# Changing a minibinder against a bacterial PBS lyase

A tryptophan on a target helix is the landmark of this site on a bacterial PBS lyase, with methionine and leucine side chains and several acidic residues nearby. A 65-residue minibinder meets this surface with its second and third helices. All structures and binding outcomes here are computed predictions, not measurements.

Target: MGLILFPAYRESEKPRCPFCGQPFGRPPEIKPKYEGDFYKWVCPCGAVGAYDTTGHNLGDALMEAIAFAYDDDWEKALAMEADKDYEIKYLDSYHAGDHRVLGGKTYKSGLGAFVFVKLKNLKFLH

Starting design: EKELDEEVKKFIRENFDLFKKYEKKFEELFLKNFKYISERDFKNSLKRAMRRFALYLLKKKRKKQ

Structure prediction before any mutation:
């Protein structure tokens, strides 16, 4: 009797930044400094990533990522407009144990997620 | 700690129009970008985001005093 294989796991892939395609390493476990503190990092392409370990806090992770992209200046971050001043992408269905993103219509319950924010106007210098 | 939490709630009440405006903006942003988030998770996430924003503004205001 063999194990029932989940098709989504066989189609899984290593996580990559959705803006540039560069792989990123397993997020470290952090001790949150406050409620809603997420592990965040800067991709070499300039995008900011934020890791929601449960996939239930993506709104919080998004706000943290936007604020982080604007150097934690929440007033400036909230004054900016999505699709005009920055772009948002995400990865869901992240299996932390294997460090893989499950494909398609797969297990989404209890899986982690990443939100990425990249500023569009980085070339706007005087 | 508990005193700061009540201060944040008071600050939100005193600045109701501002926080209503940002609540609407966050609601639209969430709905646009997170189609797999549950309604309960969405509402809880929005409440937490508003509290953190209020705390940021309150701390910033205190630094200027």
């Amino acid at each position: 009797m063999g194990l029932i294989l989940f098709p989504a796991y066989r189609e899984s892939e290593k996580p990559r930044c959705p803006f540039c395609g560069q792989p990123f390493g397993r997020p470290p476990e952090i001790k949150p400094k406050y409620e809603g503190d997420f592990y965040k990092w800067v991709c070499p392409c300039g995008a900011v990533g934020a890791y929601d370990t449960t996939g239930h806090n993506l709104g919080d992770a998004l706000m943290e990522a936007i604020a982080f992209a604007y150097d934690d200046d929440w007033e400036k971050a909230l004054a900016m407009e999505a699709d005009k001043d920055y772009e948002i992408k995400y990865l869901d269905s992240y299996h932390a144990g294997d460090h893989r993103v499950l494909g398609g219509k797969t297990y989404k319950s209890g899986l982690g997620a990443f939100v990425f924010v990249k500023l569009k106007n980085l070339k706007f210098l005087h | 700690e508990k005193e700061l939490d009540e201060e944040v709630k008071k600050f939100i009440r005193e600045n109701f129009d501002l926080f209503k405006k940002y609540e609407k903006k966050f609601e639209e942003l969430f709905l646009k970008n997170f189609k797999y988030i549950s309604e309960r998770d969405f509402k809880n996430s929005l409440k937490r985001a508003m509290r953190r924003f209020a705390l940021y503004l309150l701390k910033k205001k205190r630094k200027k005093q």

Each mutant is made from, and compared with, the best design so far, called the working design. Changed residues are always the binder's, and the partners they touch are the target's.

1. Phe30Gln and Arg52Gln replace a helix 2 ring lying against Gly59 and Leu62, and a helix 3 arginine that pairs with Glu64 and touches Trp74. Predicted affinity is flat, so the working design stays. Both glutamines only graze the target, but new contacts from binder Tyr22 to Met63 and Trp74 may compensate.

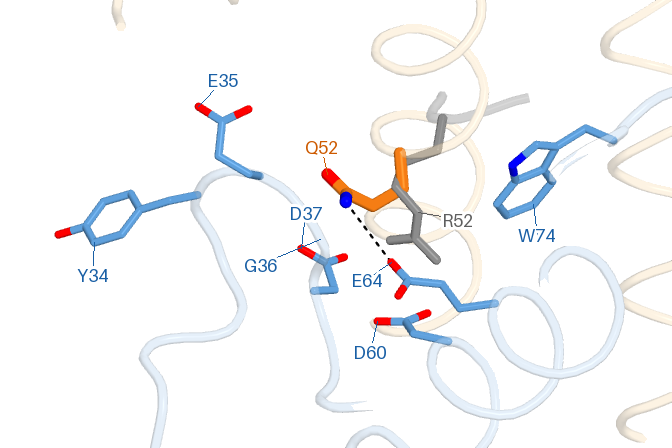
Arg52Gln near target Glu35, Glu64 and Trp74, with the old side chain gray, the new one orange and target residues blue. The close-ups each come from a single predicted structure, whose polar contacts are dashed; the text counts only contacts that most of the models share.

2. Phe30Ile changes that same ring over Gly59 and Leu62 on its own. We'd expect stronger binding, and the change is kept. Ile30 touches only Gly59, while binder Phe34 gains Val115. A smaller hydrophobic side chain may let the helix settle better.

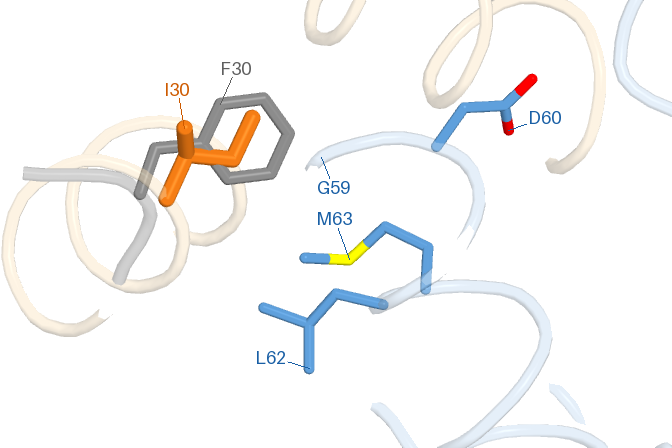
Phe30Ile with target Gly59, Leu62 and Met63.

3. Phe26Gly removes a helix 2 ring resting on Met63 and Leu78. The predicted hold is looser, and the mutant is dropped. Glycine scarcely reaches Met63, and binder Leu29 loses it too. Uncovering this hydrophobic patch is the likely cost, along with glycine's poor helix propensity.

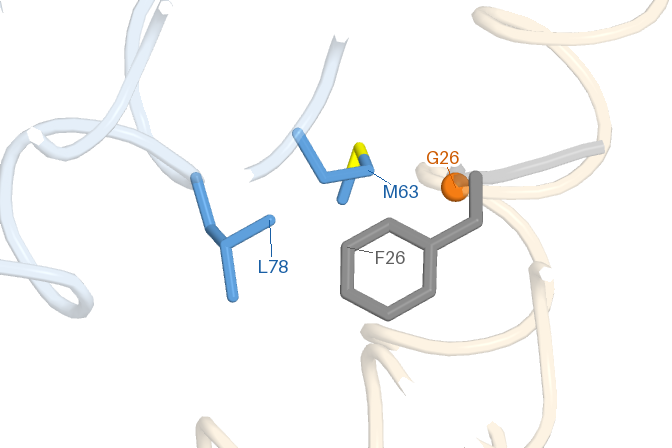
Phe26Gly with target Met63 and Leu78.

4. Tyr22Asp, Lys25Trp and Phe34Tyr all fall in helix 2. Tyr22 touches Leu78, Lys25 hydrogen-bonds to the backbone of Leu78 and Met80, and Phe34 lies against Leu58, Leu62, Tyr90 and Val115. Computationally, this mutant binds far less well and is discarded. It cannot be placed reliably on the target, so the three changes cannot be told apart.

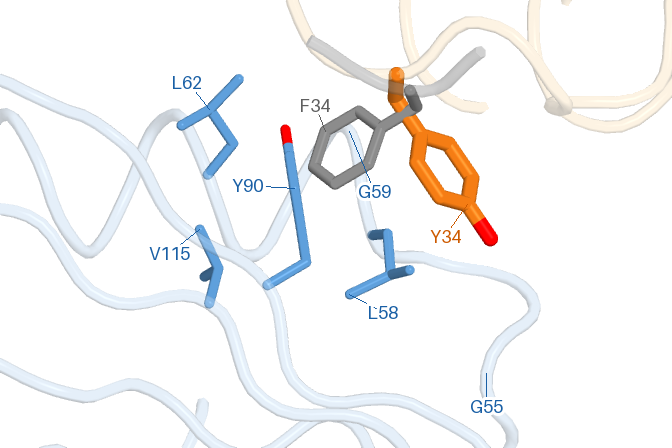
Phe34Tyr with target Leu58, Leu62, Tyr90 and Val115.

5. Ile30Leu and Arg48Tyr alter the contact with Gly59 and a helix 3 arginine that pairs with Glu35, hydrogen-bonds to Asn57 and touches Asp60. Predicted affinity rises, and both are carried forward. Leu30 adds Met63. Tyr48 lies against Glu35, Phe38, Asp60 and Glu64, hydrogen-bonding to Glu64 and the Gly36 backbone. A ring with a hydroxyl plausibly fills this acidic corner better, though either change could be responsible.

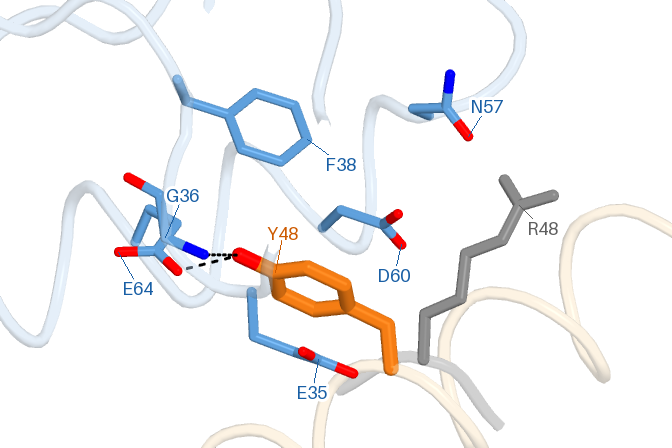
Arg48Tyr with target Glu35, Gly36, Phe38, Asp60 and Glu64.

6. Leu30Val and Arg52Trp replace the leucine on Gly59 and Met63 and the arginine that touches Glu35 and Trp74 and pairs with Glu64. We'd expect much weaker binding, so neither is kept. No dependable binding mode emerges. Tryptophan may be too bulky here, or valine too short.

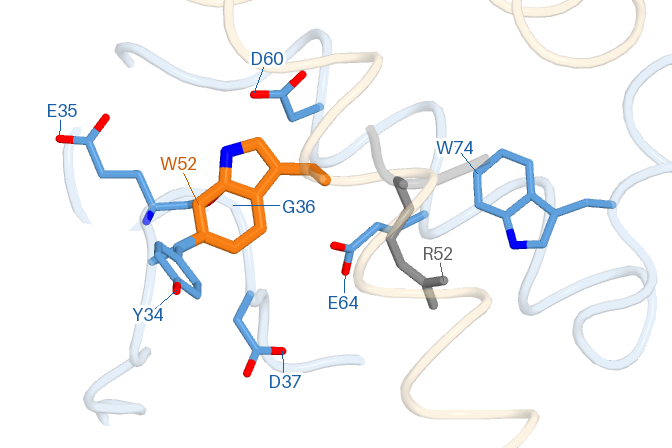
Arg52Trp with target Glu35, Glu64 and Trp74.

7. Arg52Gly and Leu55Tyr remove the same arginine, with its Glu64 salt bridge, and enlarge a helix 3 leucine that only brushes Glu35. The modelled grip loosens, and the working design stands. Tyr55 reaches Tyr34, but Gly52 makes little contact and binder Tyr48 loses Glu64. The new contact probably cannot repay those losses.

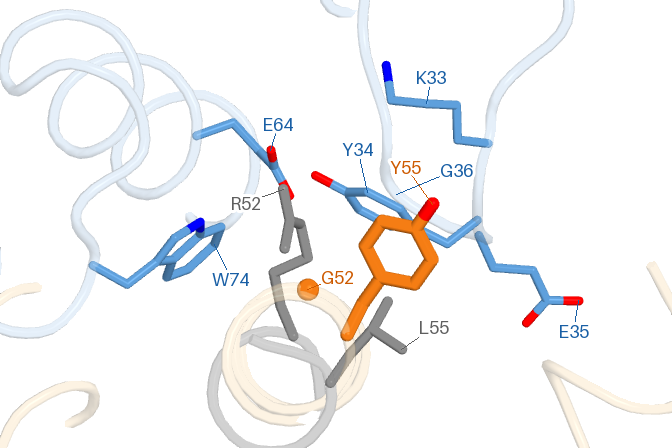
Arg52Gly and Leu55Tyr with target Tyr34, Glu35, Glu64 and Trp74.

8. Phe53Ile changes a helix 3 ring touching Trp74, Glu75 and Leu78. The computed binding compares favorably, and this becomes the working design. Ile53 keeps Trp74 and Leu78, and binder Lys25 gains a salt bridge to Glu81, though some helix 2 contacts disappear. A compact side chain may fit more easily beside the target's tryptophan.

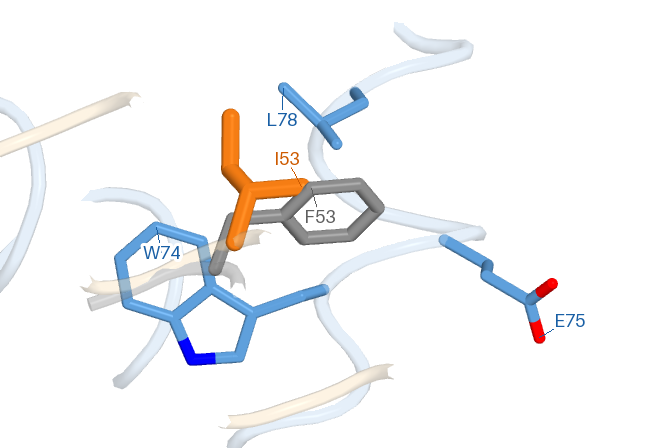
Phe53Ile with target Trp74, Glu75 and Leu78.

9. Tyr36Lys changes a helix 2 residue with no consistent partner on the target. Predicted affinity is unchanged, and Tyr36 stays. The lysine finds no partner either, which probably explains the indifference.

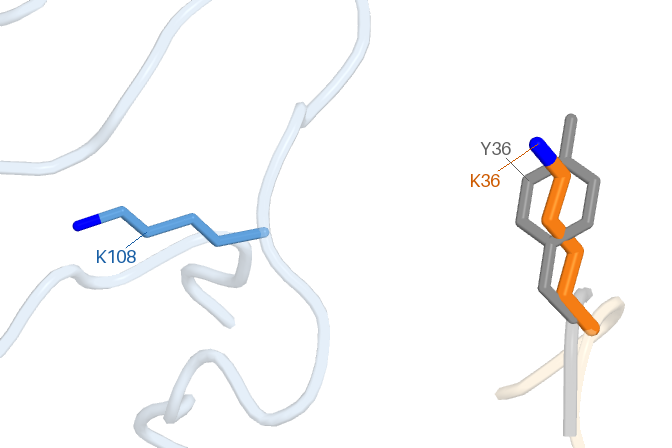
Tyr36Lys with target Lys108.

10. Ser45Asn enlarges a helix 3 serine that sits against Gly59 and hydrogen-bonds to Asp60. We'd expect weaker binding, and the serine is retained. Asn45 hydrogen-bonds to the backbone of His56, Gly59 and Asp60, but binder Tyr48 loses its snug contact with Phe38 and Glu64. The larger side chain may prop the helix away, despite its extra bonds.

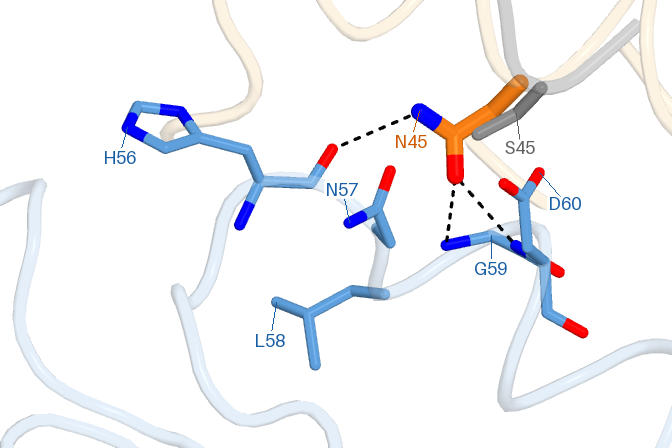
Ser45Asn with target His56, Asn57, Gly59 and Asp60.

11. Ser45Gly strips the side chain from that position over Gly59 and Asp60. The predicted hold is neither firmer nor looser, so Ser45 remains. Glycine only skims both residues. Taken with the asparagine, this suggests that small size matters more here than hydrogen bonding.

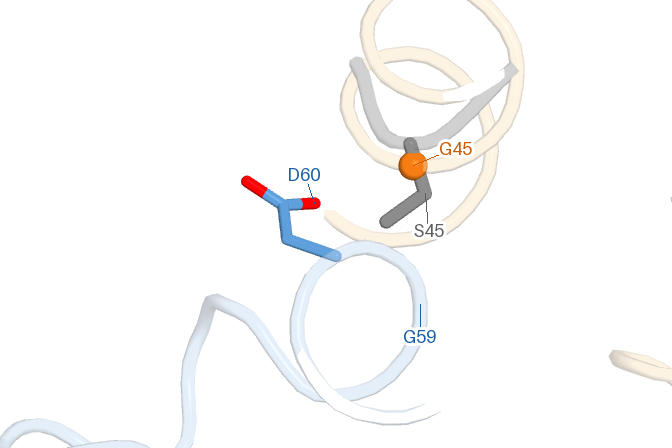
Ser45Gly with target Gly59 and Asp60.

12. Phe26Tyr and Ala49Phe enlarge two residues that touch Met63, one from each helix. In the model the mutant binds less well, and it is set aside. Tyr26 hydrogen-bonds to Asp60 and the Gly59 backbone, and Phe49 extends to Trp74 and Leu78. However, binder Ser45 loses Gly59 and Tyr48 loses its bond to Gly36, suggesting that the added bulk displaces helix 3.

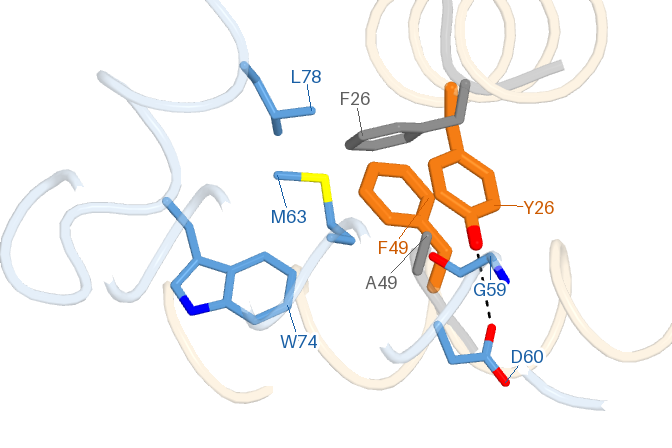
Phe26Tyr and Ala49Phe with target Gly59, Asp60, Met63, Trp74 and Leu78.

13. Arg52Gln and Leu55Gly replace the arginine on Glu35, Glu64 and Trp74, and the leucine grazing Glu35. Predicted affinity falls, and neither is adopted. Gln52 keeps only Trp74, and Gly55 has no steady partner. The lost salt bridge may matter, but Arg52Gln was tolerated in the first mutant, so a glycine weakening the helix is also plausible.

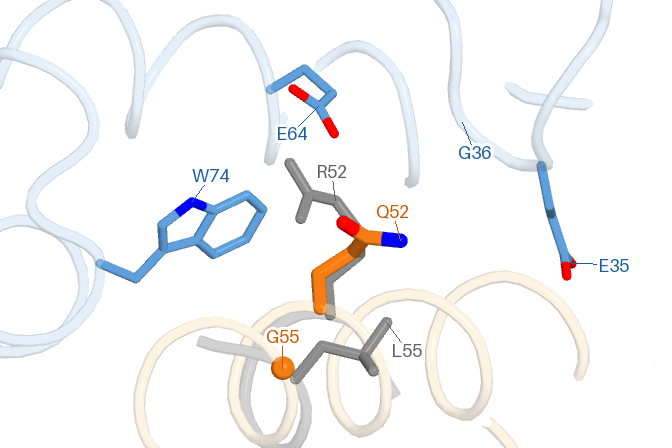
Arg52Gln and Leu55Gly with target Glu35, Glu64 and Trp74.

14. Lys25Arg, Leu30Arg and Tyr36Trp come together. Lys25 bonds to Glu81 and the backbone of Leu78 and Met80, Leu30 touches Gly59, and Tyr36 has no regular partner. We'd expect far weaker binding, and all three are dropped. Arg25 keeps the backbone bonds but not Glu81, and Trp36 meets Leu58 and Tyr90, which binder Phe34 loses. Arg30 finds no partner, and its charge beside a hydrophobic surface is one likely problem.

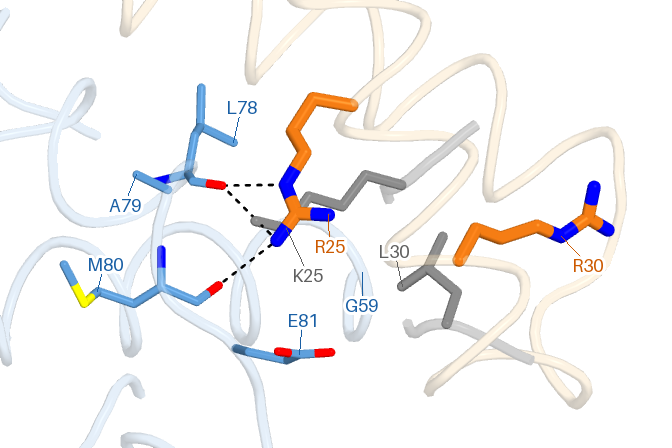
Lys25Arg and Leu30Arg with target Gly59, Leu78, Met80 and Glu81.

15. Glu23Arg, Phe26Ile and Asn44Asp change a residue with no steady contact, the ring on Met63, and a helix 3 residue that just reaches Asp60. The predicted hold is firmer, and all three are kept. Arg23 and Asp44 add no contacts. Ile26 touches both Met63 and Leu78, while binder Leu29 gains Met63 and Ile66, and Leu30 regains Met63. Closer hydrophobic packing is a reasonable explanation, although no mutant isolates Phe26Ile.

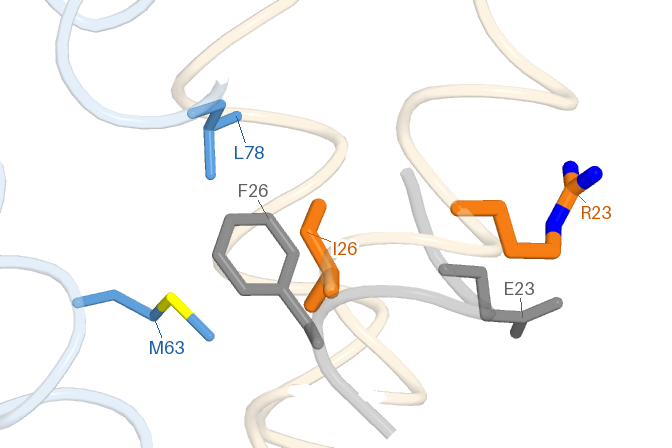
Phe26Ile and Glu23Arg with target Met63 and Leu78.

16. Tyr48Asn and Arg52Leu replace both of the binder's bonding partners for Glu64, which also touch Phe38 and Trp74 respectively. Computed binding is far poorer, and the working design is unchanged. Asn48 manages only a hydrogen bond to Asp60, and Leu52 keeps only Trp74. Giving up the tyrosine's broad contact and the salt bridge together probably accounts for the drop.

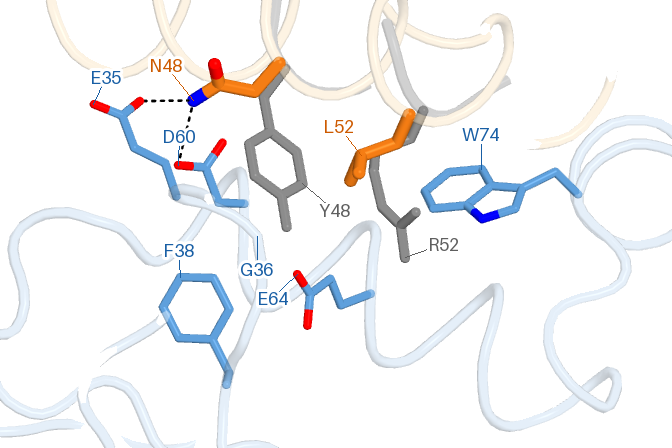
Tyr48Asn and Arg52Leu with target Glu35, Gly36, Phe38, Asp60, Glu64 and Trp74.

The best design overall is mutant 15, predicted to bind far better than the start. It carries Glu23Arg, Phe26Ile, Phe30Leu, Asn44Asp, Arg48Tyr and Phe53Ile.

Final design: EKELDEEVKKFIRENFDLFKKYRKKIEELLLKNFKYISERDFKDSLKYAMRRIALYLLKKKRKKQ

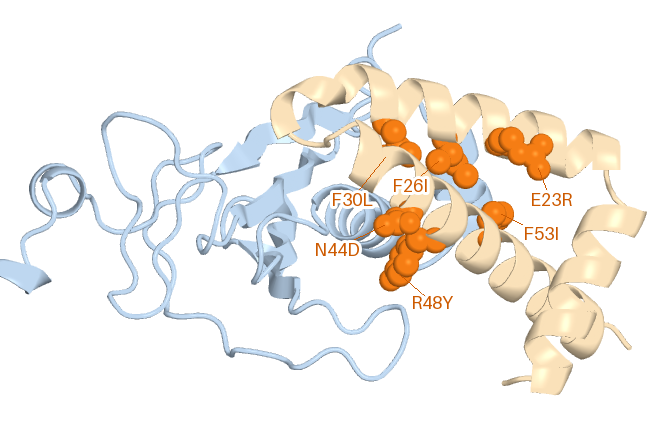
The whole final complex, with the target pale blue, the binder pale orange and side chains that differ from the start as orange spheres.

The predictions favor medium-sized aliphatic side chains at binder positions 26, 30 and 53, covering the target's Met63, Trp74 and Leu78. They favor a small residue at 45, against target Gly59, and retain Ala49 over Met63. At the acidic edge they prefer Tyr48 and Arg52, both engaging target Glu64, although the evidence for each comes from combined changes. Binder Lys25 bonds to the target backbone, and Lys32 and Lys60 pair with target Asp83 and Glu75, though none was tested alone.

The predictions argue against emptying position 26 or enlarging 45. Less certainly, they disfavor a charge at 30, bulk at 49 or 52, and replacing 48 and 52 together. On this target, extra contacts at one position seem to be worth little if they pull the neighbouring residues away.